# Tuning a helical minibinder against a bacterial deaminase-reductase domain protein

The target is a bacterial bifunctional deaminase-reductase C-terminal domain-containing protein. Its binding site spans two helical segments, the loop between them, and a second loop leading into a strand.

Target sequence: MGKVQILAVLTMDGCQSSELCCKAYKELRLEDCGINKIRENALYHITPDYSISMLDEWRKSTTDICYLAEVTPEKADYINGLLRMRVVDEIILYTIPFIAGTGKRFFQSALPQGQWTLTSQKVYRNGVVRHIYKACV

Starting binder, 74 residues: GESPYQRRLRLRREELRAQAVTAGKRLWGFKQKRRHNHHHGRHSEAVDAAIAALQAALQAINEEAQELRRLADQ

A model of the two together, with the target as the first chain:
Amino acid sequence: MGKVQILAVLTMDGCQSSELCCKAYKELRLEDCGINKIRENALYHITPDYSISMLDEWRKSTTDICYLAEVTPEKADYINGLLRMRVVDEIILYTIPFIAGTGKRFFQSALPQGQWTLTSQKVYRNGVVRHIYKACV
Amino acid sequence: GESPYQRRLRLRREELRAQAVTAGKRLWGFKQKRRHNHHHGRHSEAVDAAIAALQAALQAINEEAQELRRLADQ
Repeated sequence: MGKVQILAVLTMDGCQSSELCCKAYKELRLEDCGINKIRENALYHITPDYSISMLDEWRKSTTDICYLAEVTPEKADYINGLLRMRVVDEIILYTIPFIAGTGKRFFQSALPQGQWTLTSQKVYRNGVVRHIYKACV
Repeated sequence: GESPYQRRLRLRREELRAQAVTAGKRLWGFKQKRRHNHHHGRHSEAVDAAIAALQAALQAINEEAQELRRLADQ
């Protein structure tokens, strides 16, 4: 099957990085943390006009194709929907060393309970940590 | 920086992504048409052939895009 990934850049308290001042975010230089290679590896960059059922069928109908949904405020509900429908195969999580303090957490209520397998971790000198989780079979 | 060679590879990968979006939307459209035909007791060899061709095209596009990514990483 193909692989559906989500890419999230979250604060320590689970809020999207867009909740922060752009200057502090830019100074982290996520480009030096491999984030662009993740974007470049995916053939499809998913938008909400792709229905969840369409994406699930593409995933089942193709082999080795990577479908990337990058978390933004506009896509948050859609991507939580992917999680609820169990269409997500991997979560690529960049945790940045900030507390947002206010704002909406990306991970919403009523997500399916389940264990995820940590397959990769990288700690960067700027305090960014990247985790890659795979859905458990 | 990106070398001129690496830029050419990246631009070609972006072109392949655009082709994949087009092929994927066409594939979804034909799958919906096949589903509709089946609901009404109809079958179309042309629709089946289009689905198979689009699936093969997507696999070929992906294979080329991944090869270009490997070359860019050298």

On the binder's helix 1, R17 hydrogen-bonds to the backbone of target E40 and A42, while A20 and V21 together cover target L43 and Y44. Further along, W28 meets target M54, and K31 and R35 pair with target E57. From helix 2, I61 and N62 also rest on target L43.

Every structure and outcome here is computed: each verdict comes from a prediction of the complex, with no measurement behind it. Each design is built from and compared with the reference, the best design so far, and all changes are in the binder.

## Design 1: R17->Y/G24->I

R17->Y/G24->I is expected to reduce affinity. Tyrosine removes the arginine that bonds to the target backbone, and isoleucine adds bulk where glycine lay close to target Y44 and W58. The complex cannot be modelled reliably, so neither change can be singled out.

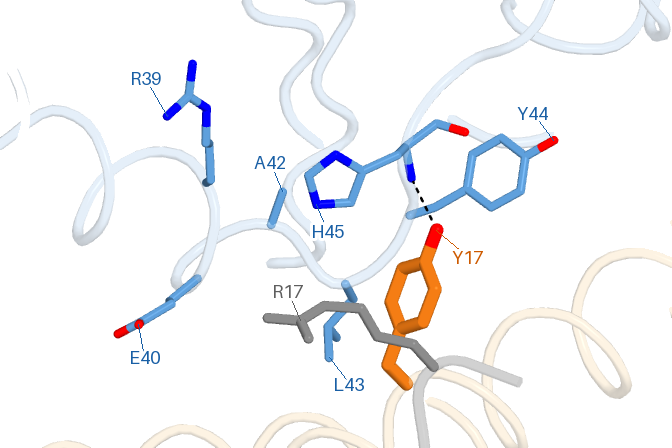
R17->Y beside target R39, E40, A42, L43, Y44 and H45, with the old side chain in gray, the new one in orange and target residues in blue. The close-ups each come from a single predicted structure, whose polar contacts are dashed; some don't hold up in repeat predictions, and the text doesn't count them.

## Design 2: L58->I/A65->F

With L58->I/A65->F, both on helix 2, affinity is expected to be greatly enhanced. A65 only grazed target L43, whereas F65 lies against target N41, A42 and L43. Position 58 stays marginal, and binder D73 gains a salt bridge to target K37. The ring probably covers surface that alanine left exposed, though the two changes are not separated here. This design becomes the reference.

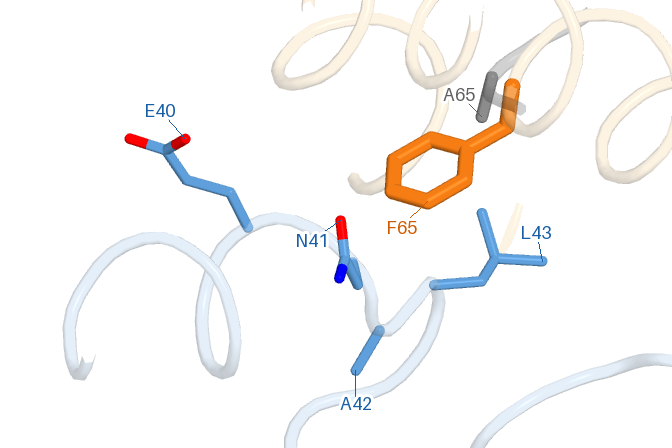
A65->F with target E40, N41, A42 and L43.

## Design 3: K25->F

The single change K25->F is expected to enhance affinity. The lysine on helix 1 had no lasting contact, but phenylalanine settles against target D49, Y50 and M54. Tyrosine and methionine are good partners for a nonpolar ring, which plausibly explains the gain. F25 is carried forward.

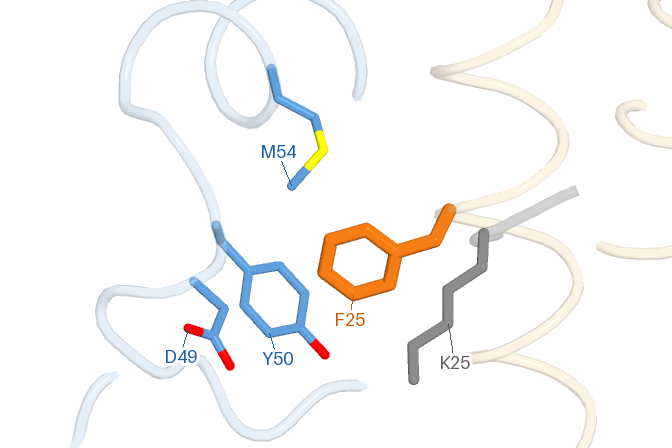
K25->F with target D49, Y50 and M54.

## Design 4: K31->R

K31->R leaves predicted affinity about the same. Both side chains lie along target E57, but arginine exchanges the salt bridge for a hydrogen bond to target S61. The trade appears even, and the reference keeps K31.

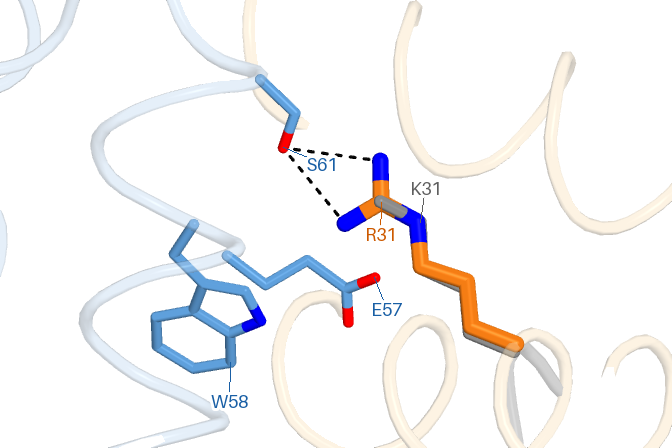
K31->R near target E57, W58 and S61.

## Design 5: V21->A/N62->H/R69->L

Little difference in affinity is expected from V21->A/N62->H/R69->L. Alanine pulls away from target Y44. H62 touches target D64 and I65 but gives up asparagine's contact with L43 and its hydrogen bond to the D64 backbone. L69 stays against target N41 without bonding to it. These losses seem minor or offset, and the reference stands.

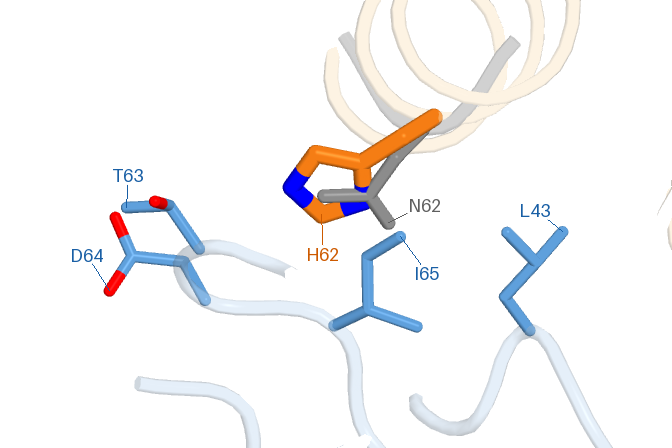
N62->H among target L43, T63, D64 and I65.

## Design 6: L16->D/N62->R

L16->D/N62->R is expected to reduce affinity and is not kept. D16 puts a charge near nonpolar target L43, which binder positions 61 and 62 both stop covering. R62 also loses the bond to the target D64 backbone. Since H62 shed the same contacts as R62 without a net penalty, the cost may lie in the new charges or the lost I61 contact.

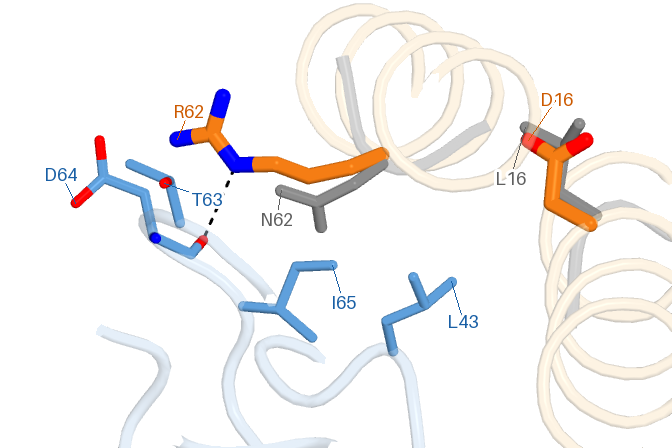
N62->R and L16->D with target L43, T63, D64 and I65.

## Design 7: R17->I/F65->M

A large reduction in affinity is expected for R17->I/F65->M. The isoleucine side chain cannot reproduce arginine's hydrogen bonds to the backbone of target R39, E40 and A42, and methionine lacks the flat face that covered target N41 to L43. No dependable binding geometry emerges to show which loss matters more.

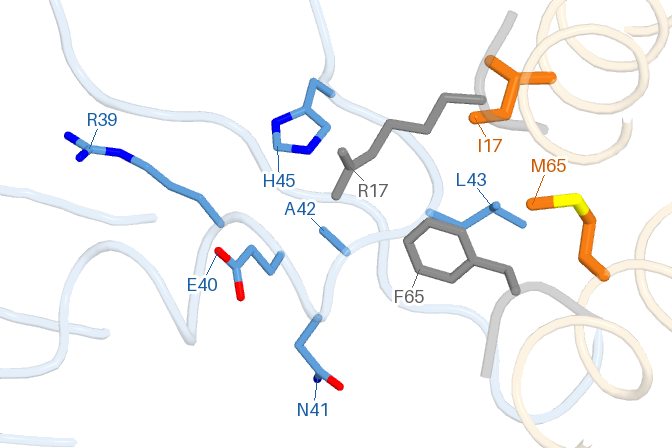
R17->I and F65->M around target R39 to L43 and H45.

## Design 8: W28->Y/N62->V/R69->S

Predicted affinity holds steady with W28->Y/N62->V/R69->S. Y28 keeps tryptophan's contacts with target M54 and E57 and adds W58. V62 retains only target I65, and S69 scarcely reaches target N41. A smaller aromatic seems adequate at 28 and the hydrogen bonds from 62 and 69 look dispensable, but nothing is adopted.

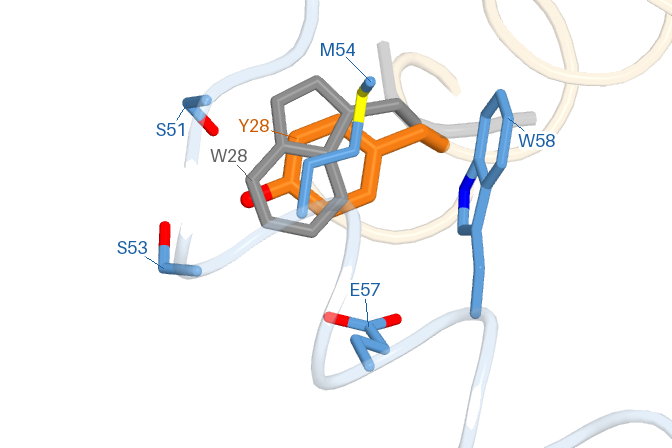
W28->Y with target S51, S53, M54, E57 and W58.

## Design 9: F65->I

On its own, F65->I is expected to reduce affinity sharply. With the ring gone from target N41, A42 and L43, the binder can no longer be placed with confidence. Hydrophobicity alone is apparently insufficient: a short, branched side chain probably cannot span this patch.

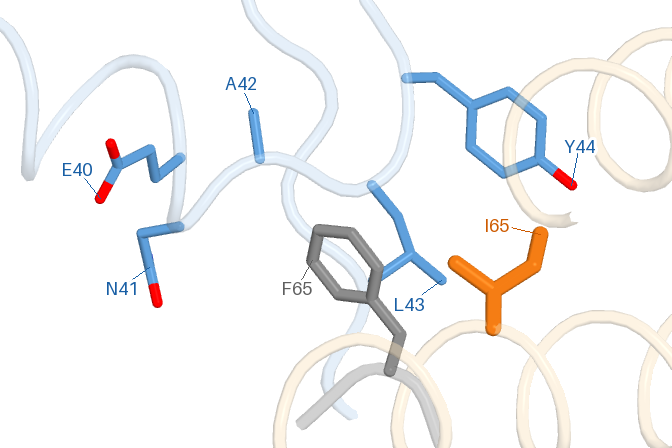
F65->I beside target E40 to Y44.

## Design 10: L16->F/V21->I/F65->I

L16->F/V21->I/F65->I is also expected to reduce affinity greatly. Here I65 only brushes target L43, supporting the idea that it lacks reach. F16 finds no stable partner, I21 preserves the contact with target Y44, and binder R17 loses its hold on target R39 and L43. The helix 1 changes do not make up for the missing ring.

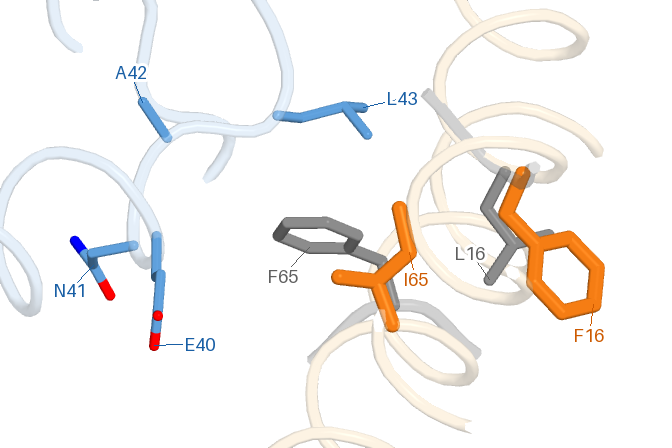
F65->I and L16->F with target E40, N41, A42 and L43.

## Design 11: R17->N/G24->F/R69->N

For R17->N/G24->F/R69->N, the expectation is much reduced affinity. N17 makes none of arginine's backbone hydrogen bonds, and N69 loses the bond to target N41. F24 meets target Y44, W58, I65 and Y67, yet binder A20 loses both its packing and its hydrogen bond to Y44. The new ring may displace its neighbour, so added contact need not mean a better fit.

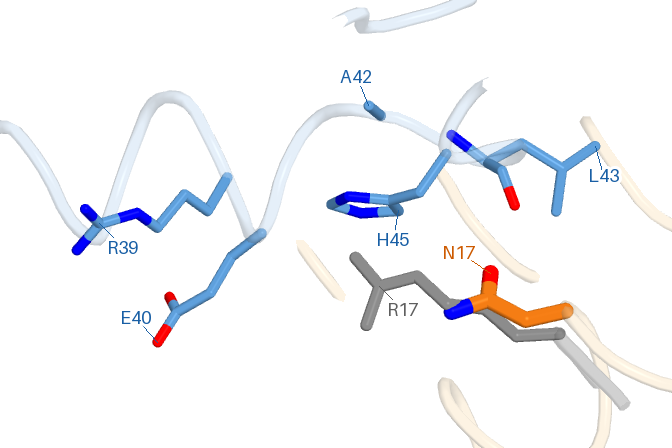
R17->N with target R39, E40, A42, L43 and H45.

## Design 12: T22->P/K31->Q/R69->L

T22->P/K31->Q/R69->L is expected to enhance affinity. Q31 still lies along target E57, with a hydrogen bond to target W58 replacing the salt bridge, and binder W28 now reaches target S53. L69 remains against target N41. P22 has no stable target contact, although proline can bend a helix and might adjust the fit. No single change can be credited, and all three enter the reference.

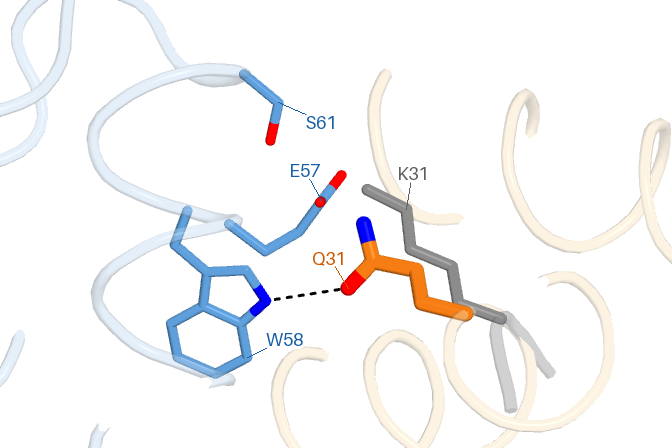
K31->Q near target E57, W58 and S61.

## Design 13: R17->Q/R34->H/Q66->N

No clear shift in affinity is predicted for R17->Q/R34->H/Q66->N. Q17 keeps a hydrogen bond to the target A42 backbone and still rests on L43, while positions 34 and 66 were already peripheral. Glutamine, one carbon longer than asparagine, seems able to do the essential part of arginine's job. The reference is retained.

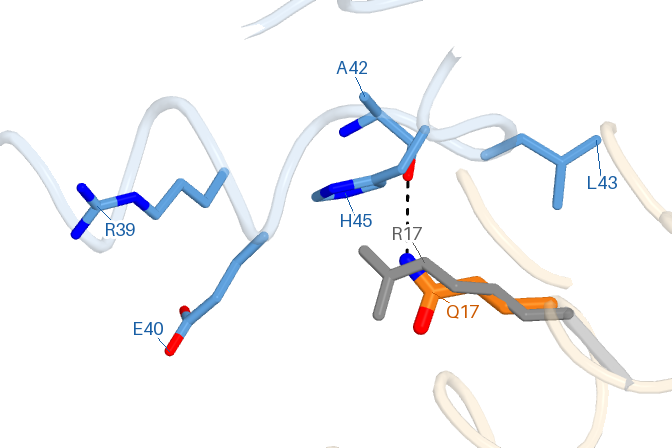
R17->Q with target R39, E40, A42, L43 and H45.

## Design 14: G24->V/N62->R

G24->V/N62->R is expected to reduce affinity. V24 presses on target Y44 and W58, while binder F25 loses target D49, W28 loses target S53, and Q31 moves its hydrogen bond from target W58 to S61. R62 again gives up target L43 and the D64 backbone bond. Bulk at 24 may shift helix 1, but the arginine could equally be responsible.

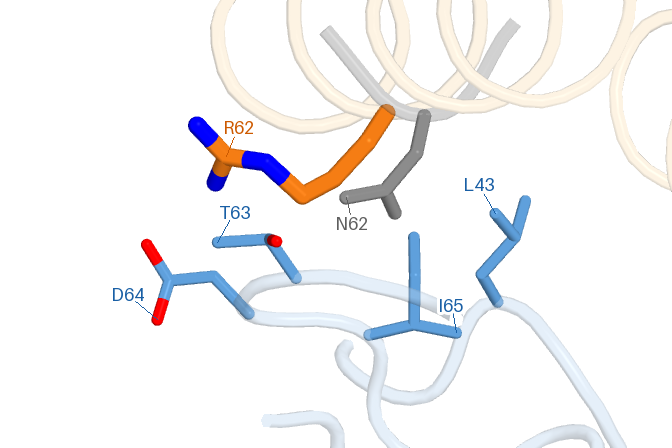
N62->R among target L43, T63, D64 and I65.

## Design 15: R35->K/N62->H/F65->R

After R35->K/N62->H/F65->R, expected affinity is essentially unchanged. R65 replaces the ring's packing with a salt bridge to target E40 and a hydrogen bond to its backbone. H62 keeps the bond to the target D64 backbone, K35 has no lasting contact, and binder R17 shifts toward target H45. Long polar reach at 65 can apparently stand in for aromatic packing, at least in this combination. The reference keeps F65.

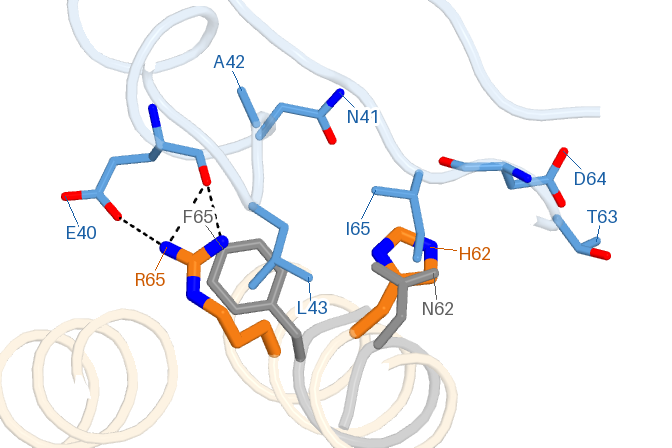
N62->H and F65->R with target E40 to L43 and T63 to I65.

## Design 16: G1->S/V21->R/N62->H

G1->S/V21->R/N62->H roughly matches the reference in predicted affinity. R21 trades valine's packing on target Y44 for hydrogen bonds to target T47 and Y50 and a salt bridge to D49. H62 bonds to target D64, binder Q59 loses target T63, and S1 stays clear of the interface. Gains and losses seem to cancel, and none of the changes is kept.

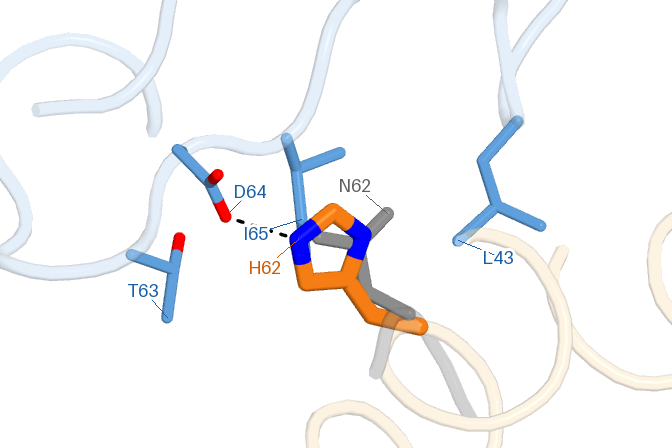
N62->H beside target L43, T63, D64 and I65.

## Design 17: D73->E

D73->E is expected to have little effect on affinity. Either acid at this end of helix 2 forms a salt bridge with target K37, whose flexibility probably absorbs the extra length. D73 stays.

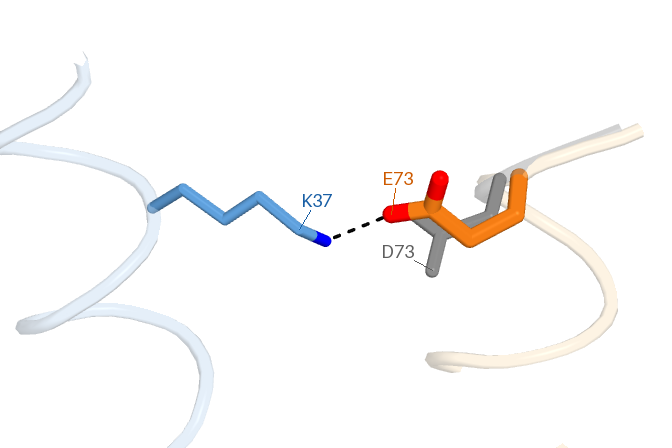
D73->E facing target K37.

## What this target wants from a binder

Design 12 is the best overall. It carries T22->P/K25->F/K31->Q/L58->I/A65->F/R69->L, has a confidently modelled interface, and is expected to bind far more tightly than the starting binder.

Final sequence: GESPYQRRLRLRREELRAQAVPAGFRLWGFQQKRRHNHHHGRHSEAVDAAIAALQAAIQAINEEFQELLRLADQ

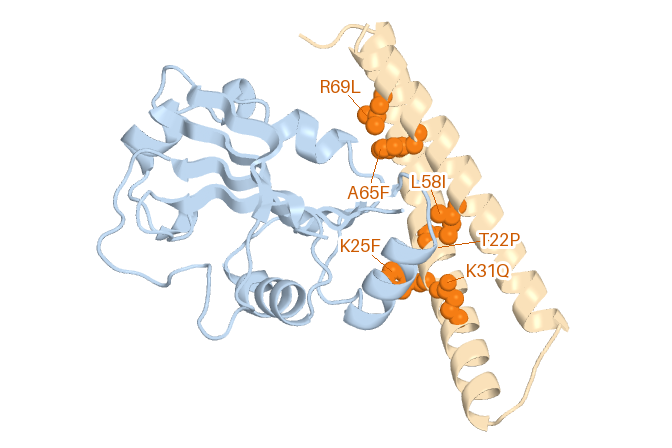
The final complex, with the target in pale blue, the binder in pale orange and side chains that differ from the start as orange spheres.

The predictions favor a binder that grips target E40 to Y44 with both helices. Binder position 65 does well with phenylalanine and poorly with isoleucine, while arginine is tolerated in one combination. Position 17 appears to need a long hydrogen-bond donor, arginine or glutamine, to reach the target backbone. Binder A20 and I61 complete the cover over target L43.

Further along helix 1, the predictions favor phenylalanine at 25 against target Y50 and M54. Tryptophan or tyrosine serves at 28, and glutamine at 31 belongs to the best combination. Binder positions 21 and 69 accept varied chemistry, 62 accepts asparagine, histidine or valine, and 73 takes either acid.

The clearest choice to avoid is isoleucine at 65. Tyrosine, isoleucine or asparagine at 17, bulky replacements for G24, and arginine at 62 also appear only in designs with lower predicted affinity, though always alongside other changes.